The target was a DUF4145 domain-containing protein from Alphaproteobacteria. Its binding site lay mostly across helices, with loops at the edges, and mixed hydrophobic side chains with charged and polar ones.

Target sequence: MARSKPENIYTTGADFARMFGRMEHALKRSGYLKADRKDAQADWAAYAKSLGAPFFDMVVANGIAKTLIGEPPRKLLADGLEWGPEHPAPLKNVAELIIEGVCRVRNSLIHGEKFVATGQWERDGQLVRDAFAVLIAAAEFAGPIKESNRPSQENARTKV

The starting design was a helical minibinder of 64 residues: MSEEEERRQLVRIAKLFLKVLRRIKGPDSEAARELARALNEAKRGGSPSYRRLFRVFRKGIASL

A model of the two together, with the target as the first chain:
Amino acid sequence: MARSKPENIYTTGADFARMFGRMEHALKRSGYLKADRKDAQADWAAYAKSLGAPFFDMVVANGIAKTLIGEPPRKLLADGLEWGPEHPAPLKNVAELIIEGVCRVRNSLIHGEKFVATGQWERDGQLVRDAFAVLIAAAEFAGPIKESNRPSQENARTKV
Amino acid sequence: MSEEEERRQLVRIAKLFLKVLRRIKGPDSEAARELARALNEAKRGGSPSYRRLFRVFRKGIASL
Repeated sequence: MARSKPENIYTTGADFARMFGRMEHALKRSGYLKADRKDAQADWAAYAKSLGAPFFDMVVANGIAKTLIGEPPRKLLADGLEWGPEHPAPLKNVAELIIEGVCRVRNSLIHGEKFVATGQWERDGQLVRDAFAVLIAAAEFAGPIKESNRPSQENARTKV
Repeated sequence: MSEEEERRQLVRIAKLFLKVLRRIKGPDSEAARELARALNEAKRGGSPSYRRLFRVFRKGIASL
């Protein structure tokens, strides 16, 4: 191997973060905005609701994110010093899959939060890969990113 | 996760991404065609073809 860290969690994490950012931008432009925020913030919960149970069922049926669903990331509690349960309950629906799964993985990566102890990078890598797979599947299923030959704005909106 | 399972997951997700890429860039785009070729080669080849598939997949992500 010519490089010391060619295809590890940090490389996949950067690609995931890039895709997450593209989706976040598209969500904002499609009107998925948190109502009580001063700054434009993407409403991932509203997006999850729009995907609905059919999306969650499809993800489960196709085995897309088994580790993320069955062994979701631990939550850093609000005080920033304590972790939630070592083995959080499996994710049960699309809202949990998106918020407690995909969004939590992304936030942990960008904030440097520890998913698992040192030496558990394979588990962290699997969570990132699963979150990435969910994100891509969502974009395919009913994603806000539009075809390249269309306006950058949401097609459901009034044309200008 | 075993190396074999990782490869199967890569193929699974790359197939999903190919659909996204075709939608966003067009089915005849170089990005979509390149990923499709890499997927076909991965089905026939060994370790080098999976490393190429991963590189092409990442290139596709970067092209969005």

All structures and binding effects here were predicted from computer models, not measured. Each mutant was made from the best design so far, the baseline, and compared with it.

## I13R

In the binder's first helix, I13 rested against the target's A133. Changing it to arginine was predicted to diminish binding. The mutant could not be placed reliably on the target, perhaps because a long, charged side chain suited this small hydrophobic surface poorly.

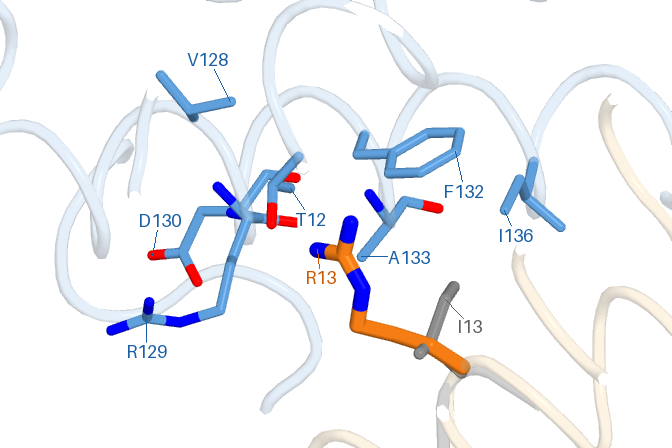
I13R laid onto the baseline's pose, with the old side chain gray, the new one orange, and target residues including F132, A133 and I136 blue. Dashes in these pictures mark polar contacts in a single prediction; the description keeps to bonds found in a majority of the models.

## F57A

This edit trimmed F57, a third-helix residue lying against the target's F132 and I136, to alanine. The mutant ranked worse. No dependable bound arrangement emerged, and a methyl group probably could not fill the space left by the ring.

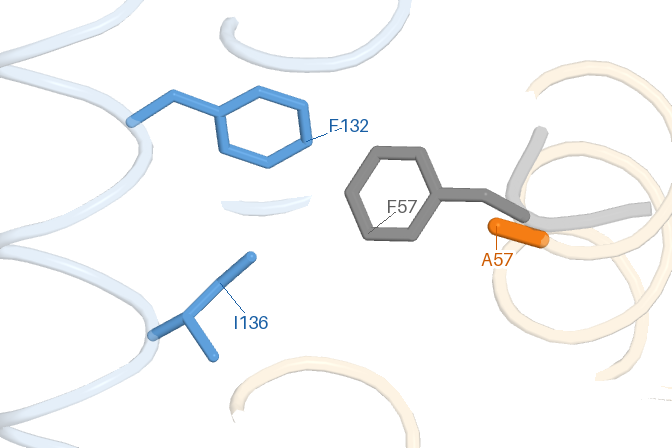
F57A overlaid on the baseline's pose, beside target residues F132 and I136.

## F54Q

Also in the third helix, F54 only grazed the target's T12. With glutamine in its place, predicted affinity increased, and the mutant became the baseline.

Q54 settled against the target's T11. Elsewhere, the binder's M1, I13 and I61 gained contacts with the target's R129, F132 and R18, respectively. A polar side chain may have suited this threonine-lined edge better than an underused aromatic ring.

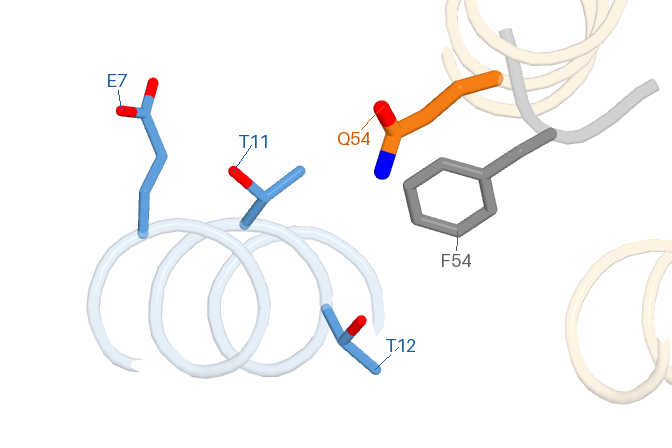
F54Q with target residues E7, T11 and T12.

## F17M

The first-helix residue F17, which touched the target's M19 and I136, was changed to methionine. Predicted affinity decreased sharply. The mutant had no convincing placement on the target, suggesting that a flexible hydrophobic chain could not stand in for the broad, rigid ring.

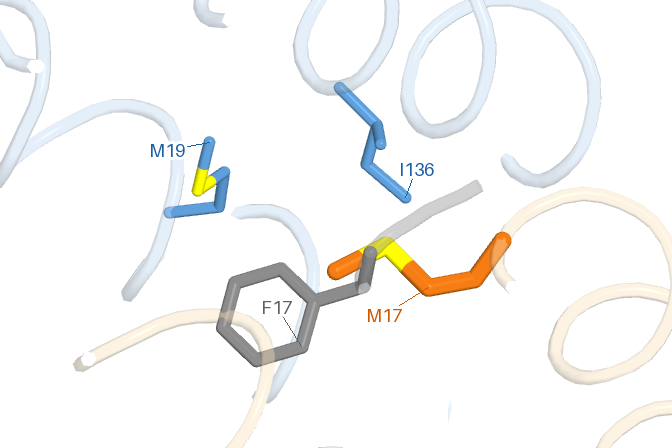
F17M with target residues M19 and I136.

## R12Q

From the first helix, R12 formed a salt bridge with the target's D130 and a hydrogen bond to the backbone of its I64. The glutamine mutant ranked better, and the edit was carried forward.

Q12 hydrogen-bonded to the target's backbone at N62, while the binder's Q9 picked up hydrogen bonds to arginine's former partners. The binder's E6 gained a salt bridge with the target's R129, which M1 no longer touched. The shorter side chain may have given neighboring polar groups room to pair more favorably.

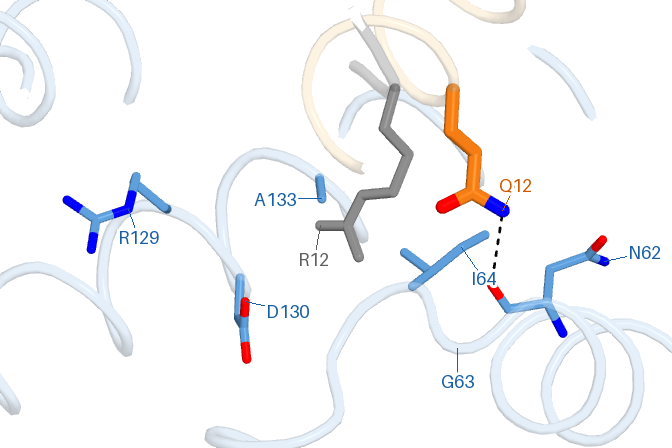
R12Q near the target's N62, G63, I64 and D130.

## L64E

The binder's last residue, L64, sat in a loop against the target's M19. A glutamate there was predicted to diminish binding greatly. The model found no trustworthy complex, plausibly because a charged group had replaced a well-fitted hydrophobic contact.

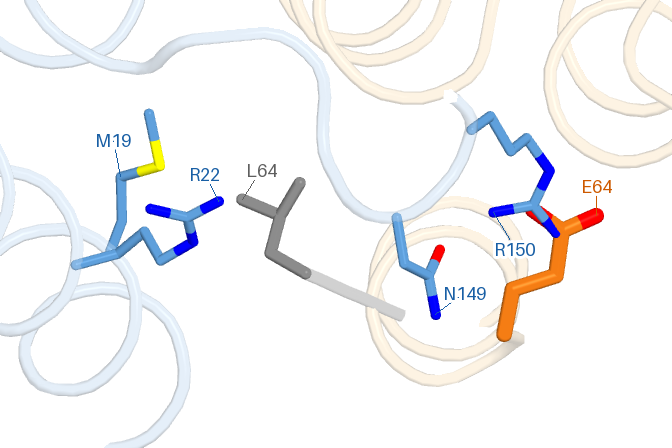
L64E laid onto the baseline's pose, with target residues including M19 and R22.

## R58H

In the third helix, R58 leaned on the target's T11 and made a salt bridge with its D15. The edit to histidine was predicted to boost binding, and it joined F54Q and R12Q in the baseline.

H58 lay against both target residues and hydrogen-bonded to D15. Its compact ring may have preserved a polar interaction while giving up less freedom of motion than arginine on binding.

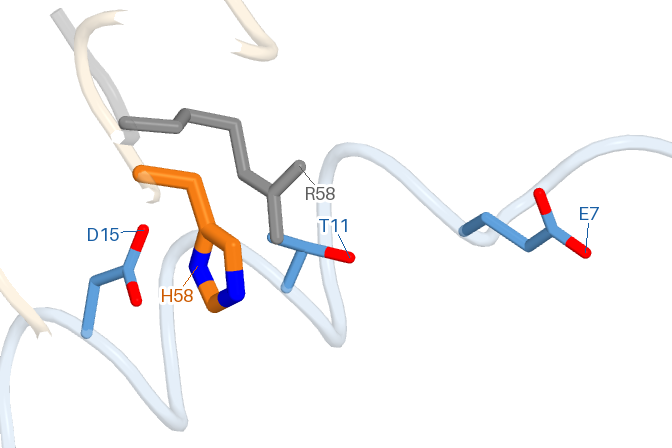
R58H with target residues E7, T11 and D15.

## A62E

Late in the third helix, A62 just brushed the target's R18. Replacing it with glutamate left predicted affinity essentially unchanged, so the baseline kept alanine. E62 made the same glancing contact, and the opposite charges apparently never met in a useful salt bridge.

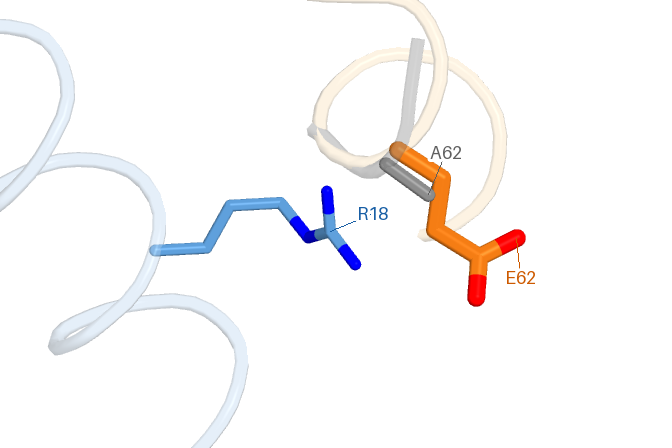
A62E beside the target's R18.

## L64W

In the updated baseline, the binder's L64 touched both M19 and R22 of the target. The tryptophan mutant ranked far worse.

W64 kept those contacts and added a backbone hydrogen bond to R22, but the binder's I61 lost touch with the target's R18. The bulky ring may have shifted the end of the third helix.

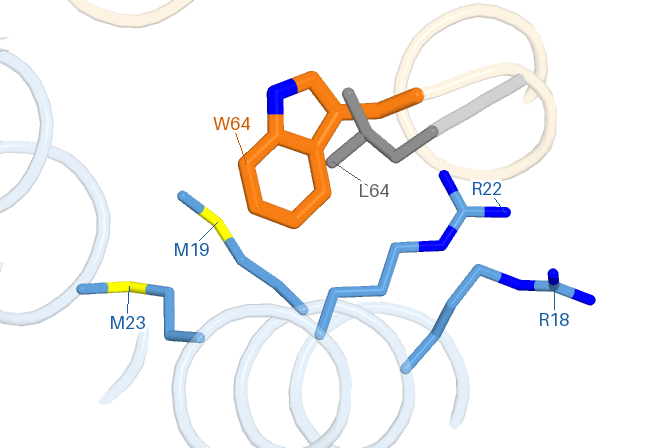
L64W among target residues R18, M19, R22 and M23.

## I13Q

Glutamine replaced the binder's I13, which now nestled against the target's A133 and I136. A large decrease in predicted affinity followed, and the mutant's position on the target was uncertain. Together with I13R, this suggested that the patch favored a nonpolar partner over a polar one, charged or not.

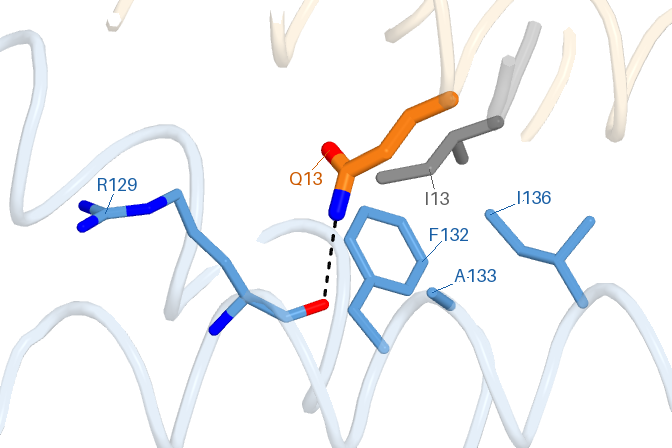
I13Q with target residues R129, F132, A133 and I136.

## L64M

Here the binder's terminal leucine, still against the target's M19 and R22, became methionine. The edit was predicted to diminish binding substantially.

M64 reached the same residues, and both it and the binder's A62 made backbone hydrogen bonds to R22. Farther away, the binder's Q9 lost its hydrogen bond to the target's D130, and I24 parted from the target's I145. Leucine's branched shape may have helped seat the whole binder, though the local contacts did not explain the drop.

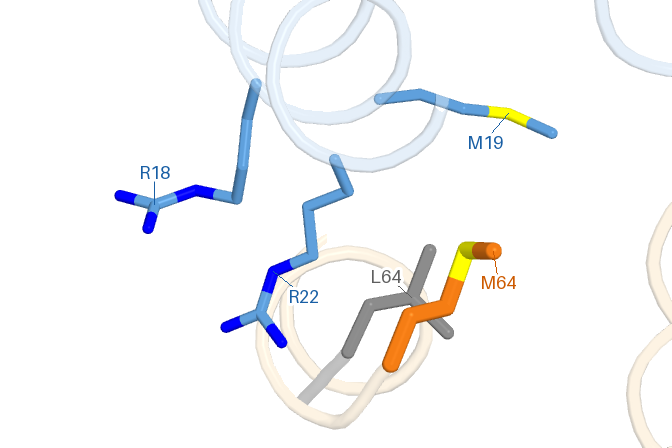
L64M with target residues R18, M19 and R22.

## I24K

Toward the end of the first helix, I24 met I145 in a target loop. With lysine there, the design ranked far worse. K24 made no lasting contact with the target, so the likely cost was a hydrophobic pairing lost with nothing gained in return.

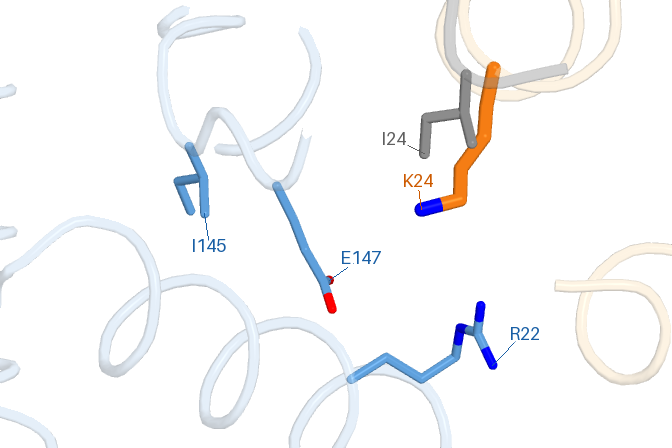
I24K with target residues R22, I145 and E147.

## Q9L

The first-helix residue Q9, hydrogen-bonded to the target's Q126 and D130, was swapped for leucine. Predicted affinity decreased steeply.

L9 merely skimmed the target's Y10 and R129, and the binder's E6 lost its packing and salt bridge with R129. The binder's L10 and F57 now touched the target's Y10, while Q54 reached the target's I9. Leucine's side chain cannot form hydrogen bonds, and their loss may have let the binder slide into a poorer position.

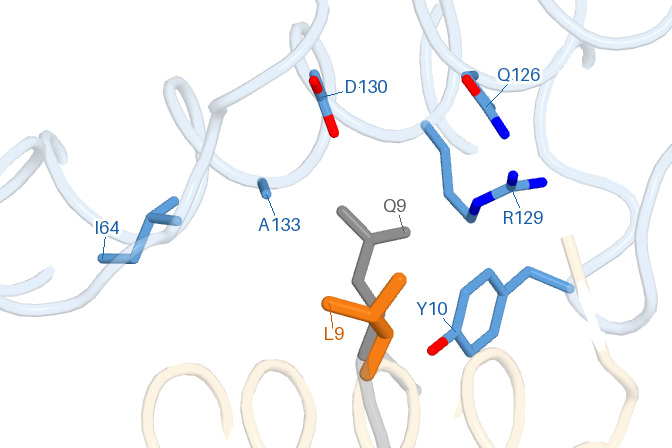
Q9L with target residues including Y10, Q126, R129 and D130.

## I61F

In the third helix, I61 fitted among the target's D15, R18 and F132. Phenylalanine at this position ranked far worse than the baseline.

F61 kept R18 but traded the other partners for the target's M19 and R22, and the binder's E6 lost its packing against the target's R129. The ring was probably too large for the space isoleucine had occupied.

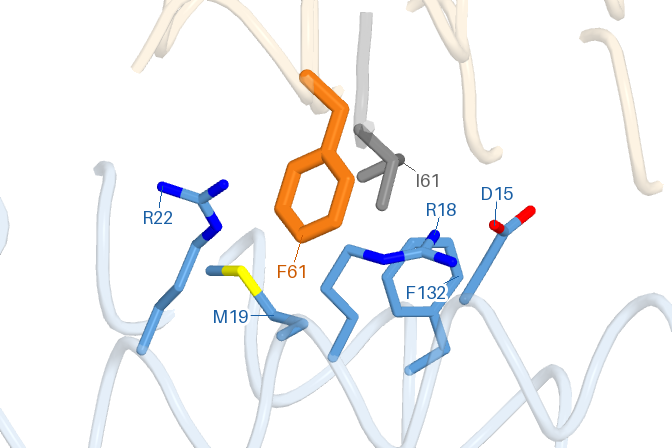
I61F amid target residues D15, R18, M19, R22 and F132.

## H58Y

The binder's H58 rested on the target's T11 and D15, with a hydrogen bond to the latter. Exchanging it for tyrosine was predicted to diminish binding severely.

Y58 contacted the target's T12 instead, and the binder's E6 and I61 lost packing against the target's R129 and R18, respectively. Arginine and histidine had both engaged D15, whereas tyrosine's long, rigid shape seemed unable to.

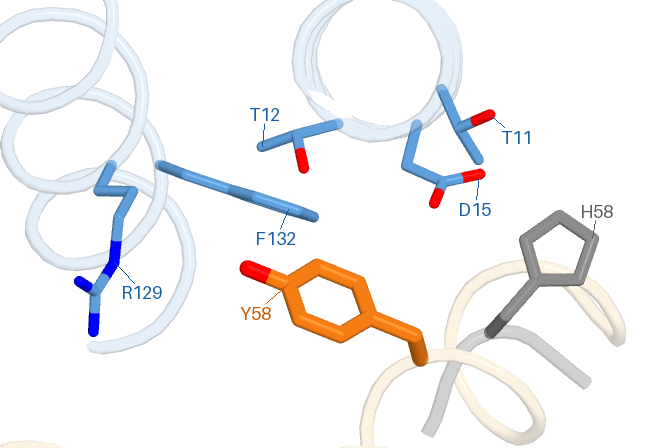
H58Y with target residues including T11, T12 and D15.

## L64D

Aspartate took the place of the binder's L64, next to the target's M19 and R22. This mutant ranked far worse, and no clear binding mode emerged. As with glutamate, any attraction to the nearby arginine apparently could not make up for losing leucine's hydrophobic fit.

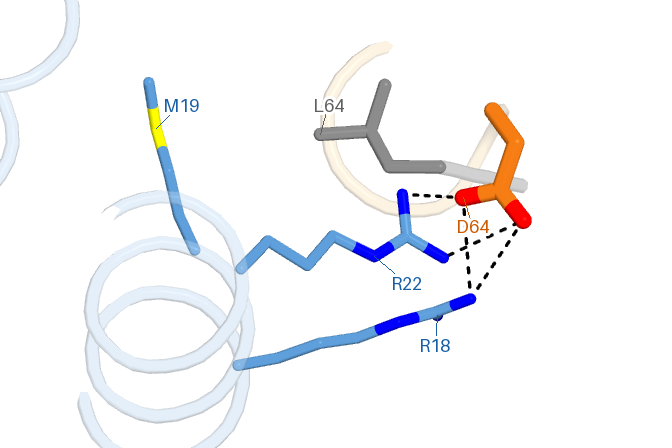
L64D with target residues R18, M19 and R22.

## M1L

In the binder's opening loop, M1 lay against the target's Q126. Predicted affinity decreased when it became leucine. L1 still touched Q126, so the contacts offered no clear explanation.

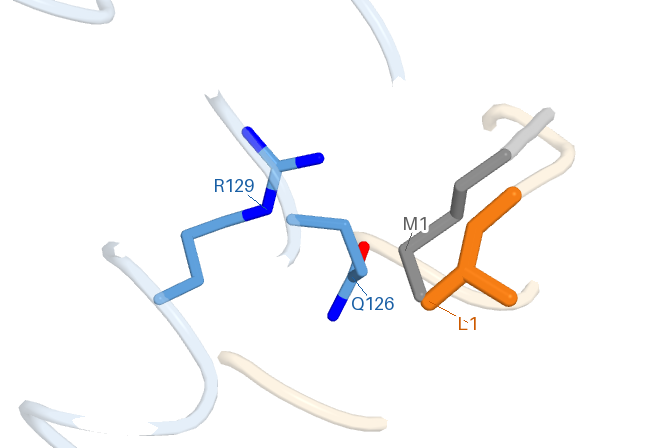
M1L beside target residues Q126 and R129.

## The final design

The best design carried F54Q, R12Q and R58H. It ranked far better than the start, and its interface was predicted with confidence.

Final sequence: MSEEEERRQLVQIAKLFLKVLRRIKGPDSEAARELARALNEAKRGGSPSYRRLQRVFHKGIASL

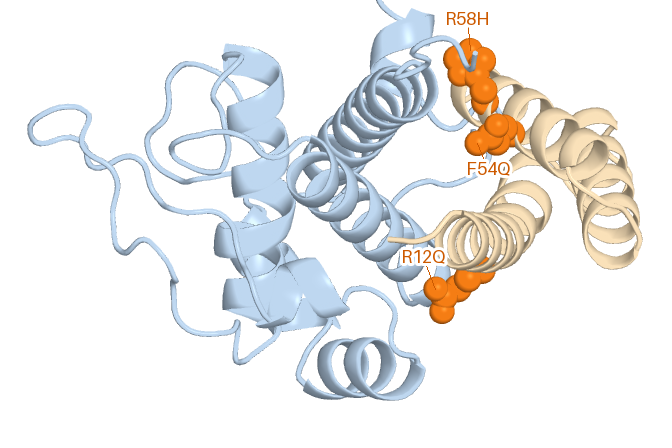
The final complex, with the target pale blue, the binder pale orange, and the side chains changed by F54Q, R12Q and R58H as orange spheres.

## What this target wants

The predictions favored closely fitted hydrophobic side chains on the binder: I13 against the target's A133 and I136, F17 against I136, F57 against F132 and I136, and I24 against I145. Shape seemed to matter as well. The binder's branched I61 and L64, next to the target's F132 and M19 respectively, ranked far above the other hydrophobic residues tried there.

Around that core, the models preferred polar side chains able to form hydrogen bonds. The binder's Q9 paired with the target's Q126 and D130, Q12 with the backbone of N62, H58 with D15 and, in the final model, Q54 with N8. Every improvement came from putting a smaller polar residue at one of these edges.

By these predictions, a binder should avoid polar or charged residues at positions 13, 24 and 64, loss of the rings at 17 and 57, and leucine at 1 or 9. Tyrosine at 58, phenylalanine at 61, and tryptophan or methionine at 64 were also disfavored, even though each still touched the target.